Engineer: A tyrosine in a loop, beside a patch of strands, is the most distinctive residue of this site on the glycine cleavage system transcriptional repressor from Methylococcaceae.

The target sequence is: MQIVATILGADRLNLIADIGQVVSECRCTLLESRLTELGTEFAGHLMVEGNWNHIARFESALENLAARYALKIHMRRLPEDKPREEDAIPYAVDVVAGESGSHLYELADFFAARHIKILDVSTSRPPAPYTGTPMFIAHLTVMIPPAMKIIPLRDEFVEFCDRQNLDAILEPVKR

The starting minibinder is: QRFSKKEYFLLVYAEFRILMRKFKKGSKAAKKATAVFKEFLEKASKAKSEEEFKRLAQKAFDKMFELLREELKEQ

The predicted pose of the binder on its target:
Amino acid sequence: MQIVATILGADRLNLIADIGQVVSECRCTLLESRLTELGTEFAGHLMVEGNWNHIARFESALENLAARYALKIHMRRLPEDKPREEDAIPYAVDVVAGESGSHLYELADFFAARHIKILDVSTSRPPAPYTGTPMFIAHLTVMIPPAMKIIPLRDEFVEFCDRQNLDAILEPVKR
Amino acid sequence: QRFSKKEYFLLVYAEFRILMRKFKKGSKAAKKATAVFKEFLEKASKAKSEEEFKRLAQKAFDKMFELLREELKEQ
Repeated sequence: MQIVATILGADRLNLIADIGQVVSECRCTLLESRLTELGTEFAGHLMVEGNWNHIARFESALENLAARYALKIHMRRLPEDKPREEDAIPYAVDVVAGESGSHLYELADFFAARHIKILDVSTSRPPAPYTGTPMFIAHLTVMIPPAMKIIPLRDEFVEFCDRQNLDAILEPVKR
Repeated sequence: QRFSKKEYFLLVYAEFRILMRKFKKGSKAAKKATAVFKEFLEKASKAKSEEEFKRLAQKAFDKMFELLREELKEQ
């Protein structure tokens, strides 16, 4: 049995450790997580696996943690035994642009229009190392079907990036 | 700010391209700036350490800023 939980609230020094302790003490297996500080806030999600009894303990323990720290949480039990798509090949996409409009939509639309699933996205706006001007950075993991020809895709992506004034790298995720 | 090596290189590369757009198209300064950029890319690909890469980048950006200042004086 699998459950996904989301967590939002004020960041605290030991919050990630406390979440990890809940997983371990409830005898759940942590399958996946994204746990991040955003400004003064903590935001994240995790997926855990366990038997019915362990998951029930996890739900209760996470609710108690949330009450203690005044966190907003939401949990969802996942459907039983869905086959995962295992044939798609993960590719890393690294994108940089100068300060300009939103690039997230255009990036996501490029891959969605080609039926390429985006597994993960992170973005930030750091100052440029030498000029100090705000920049845009995105890192995506995309799942490319093995039947798709990578050379034409790279060509289309390069052309797309040129039109959008993006500098980008598209390469397979190394194992 | 912490960046992976790949992110840092891409940031520096993008920053160069943005700075290049500030030069008047076809000017003497733009041609010299292109040469500075090409030399940086060649030397940076051979850099043995992060410290050497940063030193090469700083030198290249200093030259780029000098070229831009000289172009503005000629206007």

How do they meet?

Analyst: Binder helix 1 lies across the target's strands, between Asp94 and Asp167, and joins helix 3 in contacting the loop that carries Tyr130. Residues numbered 94 or higher are the target's, and lower numbers are the binder's. Every structure and binding effect here is inferred by computation, not observed.

Engineer: Each mutant is compared with the parent, the best design so far. What comes of Y13K with E15M, both in helix 1?

Analyst: Predicted binding is far weaker. In the parent, Tyr13 rests against Asp167, while Glu15 hydrogen-bonds to Thr131 and the backbone of Tyr130 and Thr131. The mutant has no reliable pose. Methionine cannot replace those polar bonds, a plausible cause, though Lys13 may contribute.

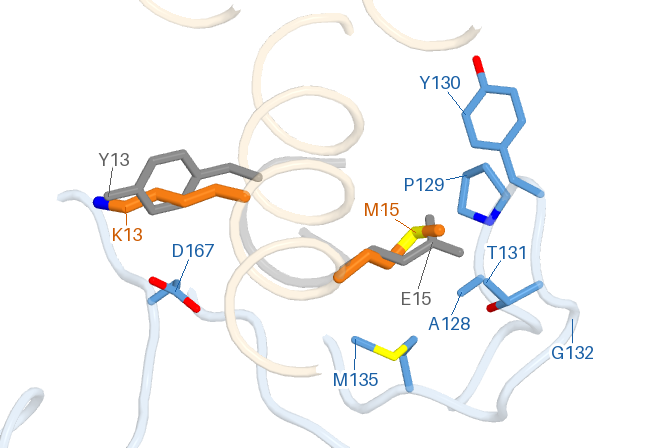
E15M and Y13K near the Tyr130 loop and Asp167, with old side chains gray, new ones orange and target residues blue. Only one of the repeated predictions is pictured each time, with dashes for its possible hydrogen bonds; the text follows the consensus of the predictions, so the two can differ.

Engineer: And L10R with Y13S, on the same helix?

Analyst: It ranks worse. Leu10 nestles among strand residues including Val96, Ala168 and Ile169. Arg10 gains backbone hydrogen bonds and a salt bridge to Asp167, but leaves Val95 and Ala168. Ser13 loses touch with the target, and Lys6 loses its salt bridges to Asp94 and Glu171. The new polar bonds apparently do not repay these losses.

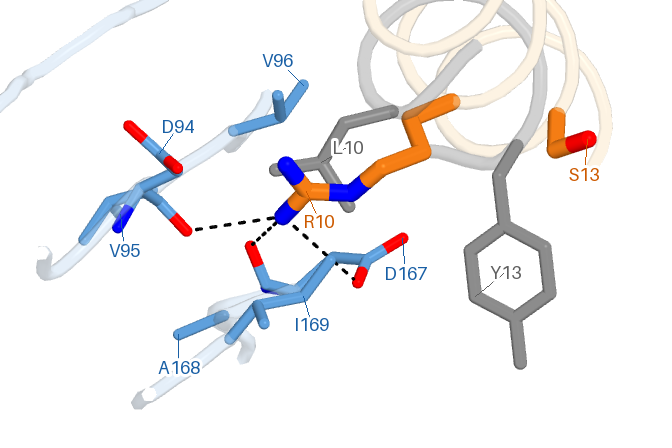
L10R and Y13S with target Asp94, Val96, Asp167 and Ile169.

Engineer: What about changing two helix 1 glutamates, with E7Q and E15D?

Analyst: Predicted affinity rises, and this becomes the parent. Glu7 sits near the like-charged Asp94, whereas neutral Gln7 hydrogen-bonds to it and also touches Ile137. The shorter Asp15 keeps the loop hydrogen bonds and adds contact with Pro129. Lys6 gives up its bridge to Asp94, but relieved repulsion and a closer loop fit could each outweigh that.

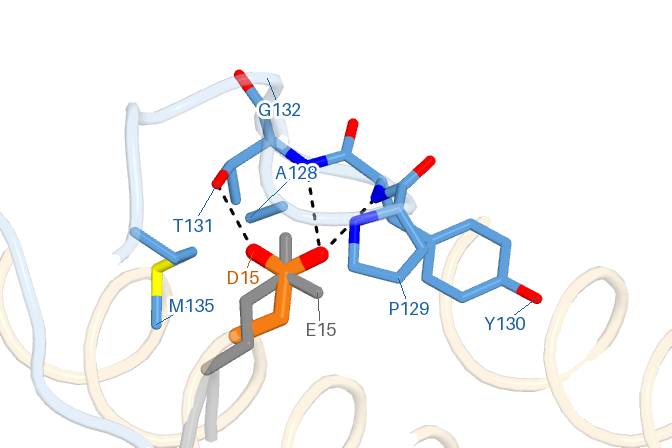
E15D beside target Ala128, Pro129, Tyr130 and Thr131.

Engineer: From that parent, how does D15F with L19M do?

Analyst: It is far inferior by the score, and no dependable pose emerges. Leu19 only grazes Thr131, so suspicion falls on Phe15, whose bulky ring cannot accept the loop's hydrogen bonds as Asp15 does.

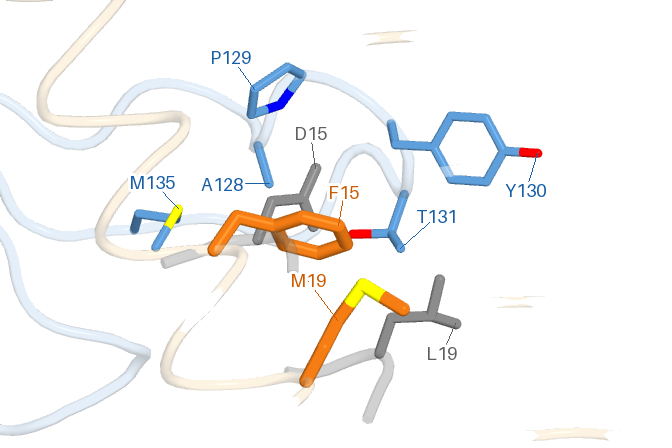
D15F and L19M near target Pro129, Tyr130 and Thr131.

Engineer: Take V12Y and R21M, also in helix 1.

Analyst: Predicted binding is weaker. Val12 skims the loop, while the larger Tyr12 presses on Pro129. Tyr8 loses Pro129, and Ala57 and Gln58 lose Tyr130, despite a new bond from Asp62 to that residue. Position 21 has no lasting contact either way, so the added ring may be displacing its neighbors.

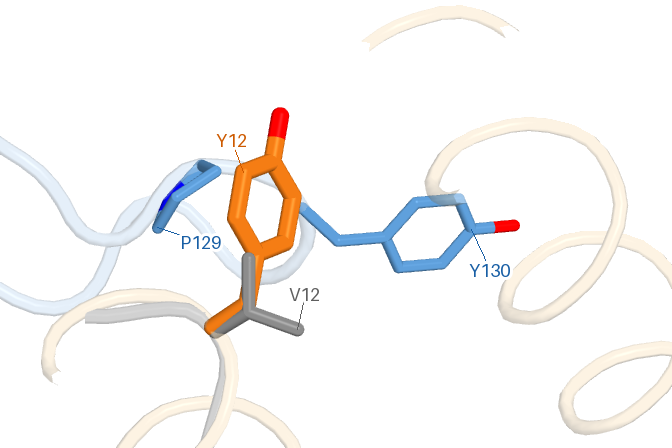
V12Y beside target Pro129 and Tyr130.

Engineer: What happens with Y8L and D15T?

Analyst: The mutant ranks worse. Tyr8 lies against Pro129 and hydrogen-bonds to Tyr130, and Leu8 does neither. Thr15 still touches Ala128 and Thr131 but makes none of the aspartate's hydrogen bonds. Both mutations loosen the modelled hold on the loop, so either could be responsible.

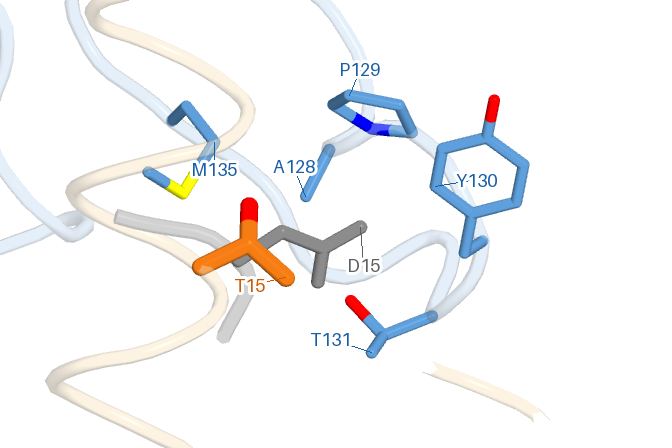
D15T with target Ala128, Pro129, Tyr130 and Thr131.

Engineer: And Y8N together with A57L, in helix 3?

Analyst: Predicted affinity falls sharply. Asn8, like Leu8, makes no sustained target contact, suggesting that tyrosine's reach matters. Ala57 sits against Tyr130, whereas Leu57 merely brushes Pro129, and Phe65 loses Thr131. The pairing leaves each mutation's share unclear.

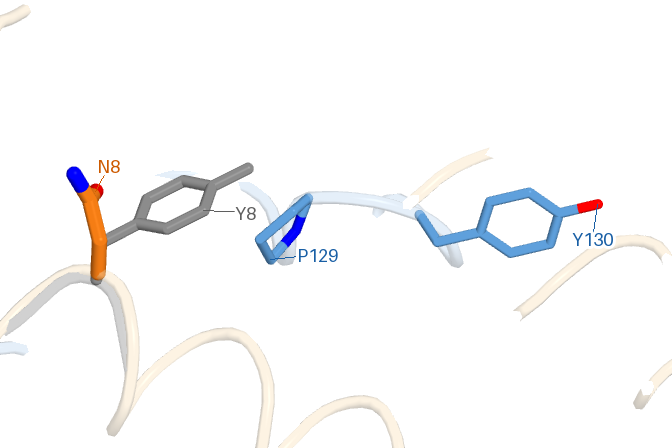
Y8N near target Pro129 and Tyr130.

Engineer: How about R17K in helix 1 with Q58G in helix 3?

Analyst: This one is superior by the score and takes over as parent. Lys17 preserves the arginine's salt bridge to Asp167. Gln58 leans on Tyr130, while Gly58 hydrogen-bonds to it through the backbone. Removing the side chain may let the tyrosine approach the helix, although the lysine could also help.

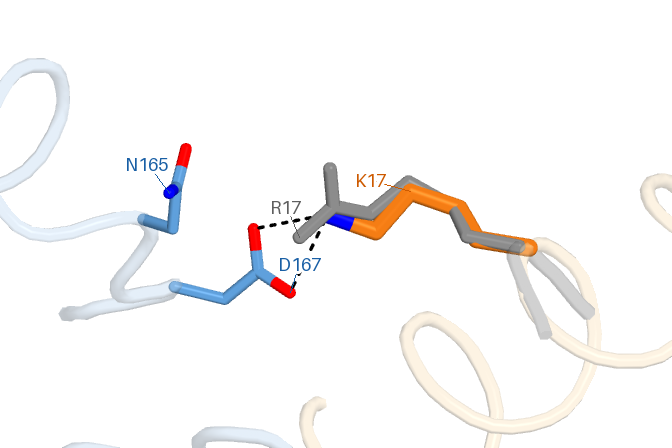
R17K beside target Asn165 and Asp167.

Engineer: What do Q1S, at the N-terminus, and K59E, in helix 3, do?

Analyst: The ranking is essentially unchanged, so the parent stays. Neither position engages the target steadily, before or after, which probably explains why even a charge reversal is tolerated.

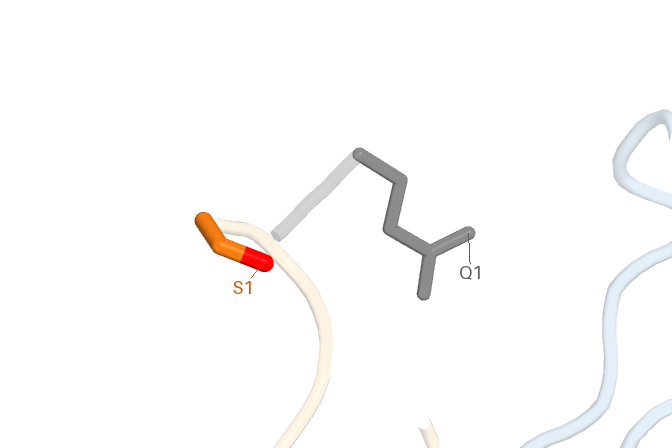
Q1S with the old binder laid onto the new pose and no target residue close enough to draw.

Engineer: Consider L11G with L19F, both in helix 1.

Analyst: Predicted binding is much weaker. Leu11 spans Val96, Pro129, Met135 and Ile137, a hydrophobic patch joining strands and loop. Gly11 hardly reaches Met135, and Phe3 loses Pro126 and Ile137. Phe19 gains contact with Thr131, but that seems poor compensation for vacating the patch. Glycine may also destabilize this stretch of helix.

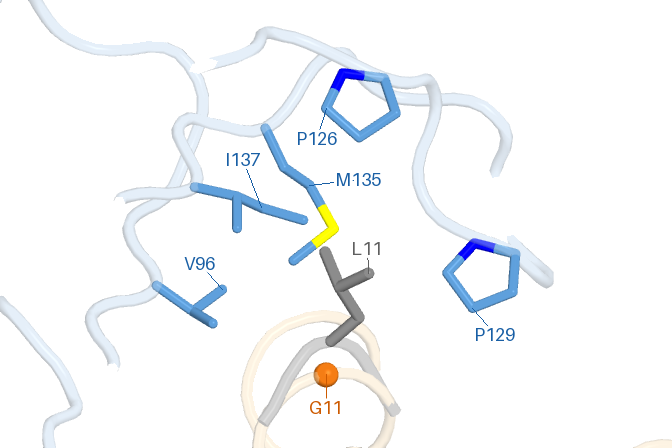
L11G with target Val96, Pro126, Pro129, Met135 and Ile137.

Engineer: And Q1S paired with I18L, in helix 1?

Analyst: It ranks about level and is not carried forward. Ser1 again stays off the target, and Leu18 covers Thr133 and Met135 just as isoleucine does, so either shape seems to serve. Tyr8's hydrogen bond to Tyr130 disappears without evident cost.

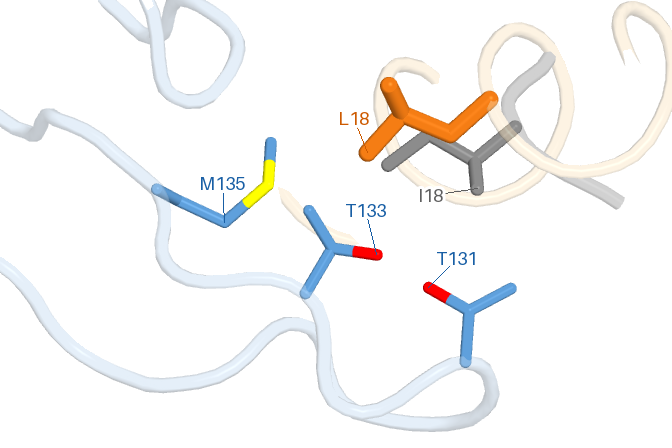
I18L beside target Thr131, Thr133 and Met135.

Engineer: What if D15E restores the glutamate, alongside G58E?

Analyst: Predicted affinity falls. Glu15 keeps the loop hydrogen bonds but loses Pro129, and Glu58 trades glycine's backbone bond for side-chain contact with Tyr130. Gln7 also slips off Asp94 and Ile137. Longer side chains may hold the binder farther out, though their effects cannot be separated.

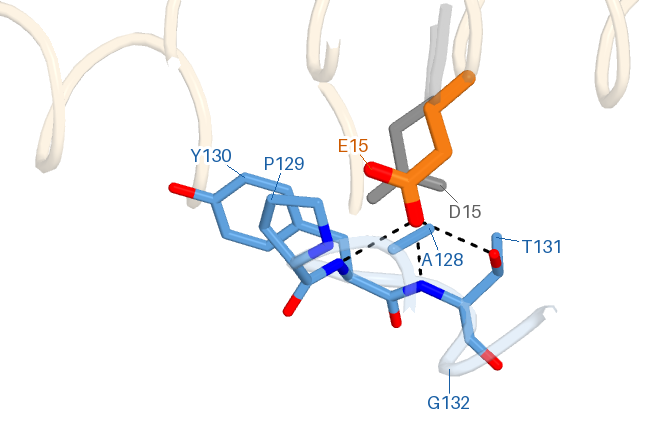
D15E with target Ala128, Pro129, Tyr130 and Thr131.

Engineer: How does D15L with A57M fare?

Analyst: It ranks far worse, with no trustworthy pose to inspect. Leucine is close to aspartate in size but cannot form its side-chain hydrogen bonds, echoing the mutants with Met15 and Phe15. Met57 might also crowd Tyr130, where alanine fits.

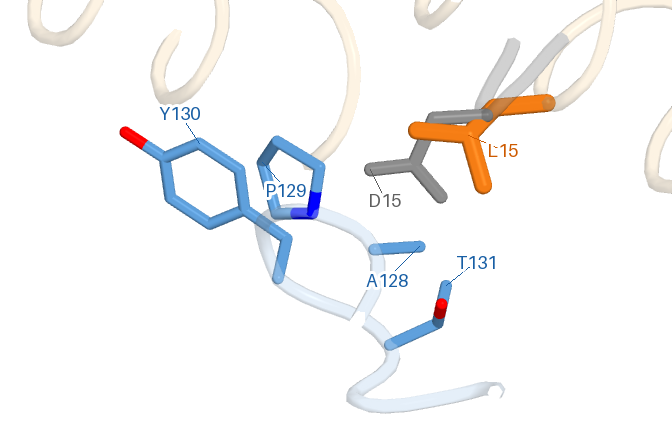
D15L near target Ala128, Pro129, Tyr130 and Thr131.

Engineer: And D15E combined with A57L?

Analyst: The mutant is inferior by the score. Glu15 retains the hydrogen bonds but again lacks Pro129. Leu57 contacts Pro129 instead of Tyr130, and Ile18 leaves Thr133 and Met135. The extra bulk seems to shift the fit around the loop.

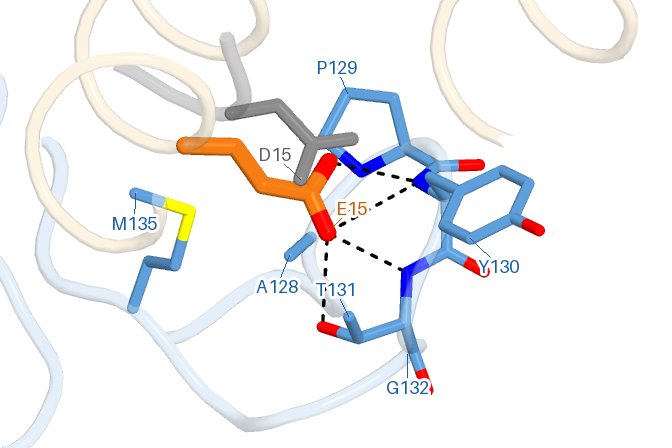
D15E beside target Ala128, Tyr130, Thr131 and Met135.

Engineer: What about L10Y in helix 1 with F61M in helix 3?

Analyst: Predicted affinity drops steeply. Tyr10 keeps Val96 and Ile169 but loses leucine's contacts with Asp94, Asp167 and Ala168, while Lys6 comes off Ile169. Met61 still touches Tyr130, as Phe61 does. As with arginine, a larger residue seems to fit position 10 poorly, though losing the ring at 61 may matter too.

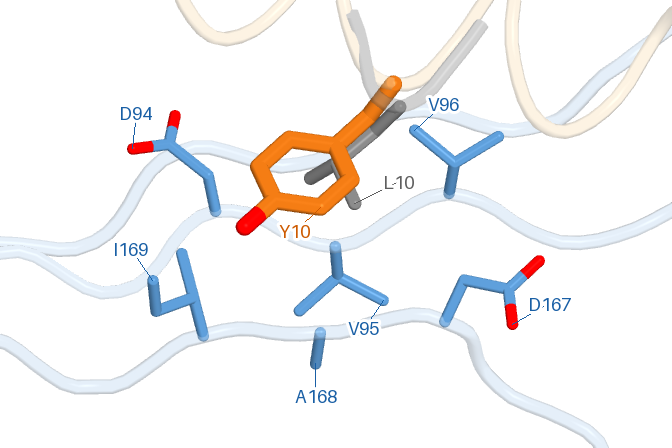
L10Y with target Asp94, Val96, Asp167, Ala168 and Ile169.

Engineer: What is the result of Y13L with A57S?

Analyst: Predicted binding is about the same, and the parent stands. Leu13 rests on Asp167, which Tyr13 only grazes in this parent. Ser57 keeps alanine's contact with Tyr130 and adds a hydrogen bond, while Tyr8 loses its own bond there. Those changes may offset each other.

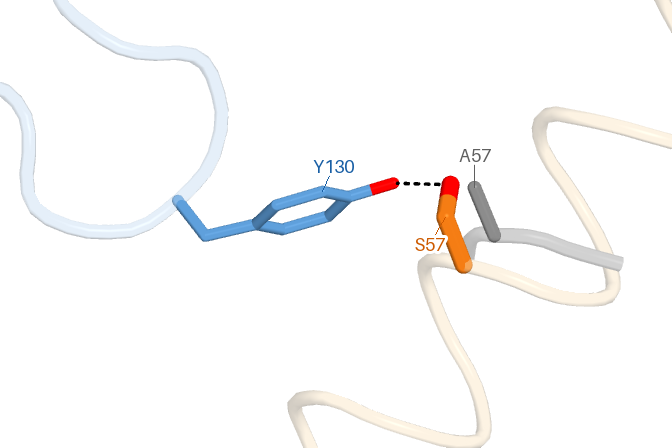
A57S beside target Tyr130.

Engineer: Which design is best overall?

Analyst: The one carrying E7Q, E15D, R17K and Q58G. It ranks far better than the start, and its interface is predicted with confidence.

Its sequence is: QRFSKKQYFLLVYADFKILMRKFKKGSKAAKKATAVFKEFLEKASKAKSEEEFKRLAGKAFDKMFELLREELKEQ

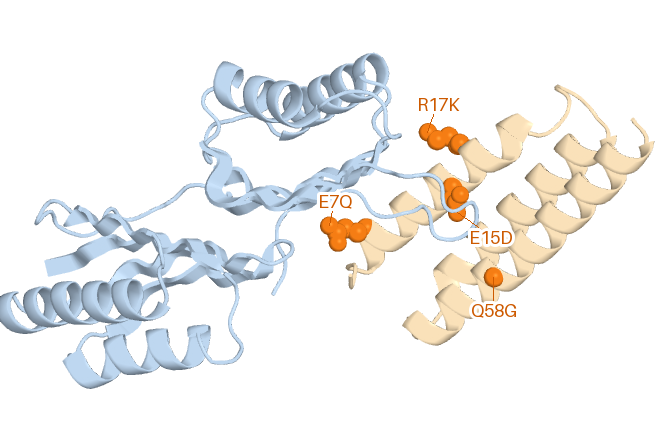
The whole final complex, with the target pale blue, the binder pale orange and side chains that differ from the start as orange spheres.

Engineer: So what does this target want from a binder?

Analyst: At the Tyr130 loop, the predictions favor a short carboxylate, Asp15, bonding to the backbone and Thr131. They also favor Tyr8 against Pro129 and small residues facing Tyr130: alanine or serine at 57 and glycine at 58, with Phe61 and Phe65 alongside.

Across the strands, they favor leucines at 10 and 11, flanked by Phe3 on Pro126 and Ile137, and isoleucine or leucine at 18 on Met135. The target's acidic residues suit neutral Gln7 by Asp94, Lys6 by Glu171 and a positive residue at 17 by Asp167.

Most of this comes from paired mutations, so individual effects remain inferences. With that caution, the predictions argue against hydrophobic residues at 15, bulk at 10, 12 or 57, shrinking the side chains at 8 or 11, and a negative charge facing Asp94.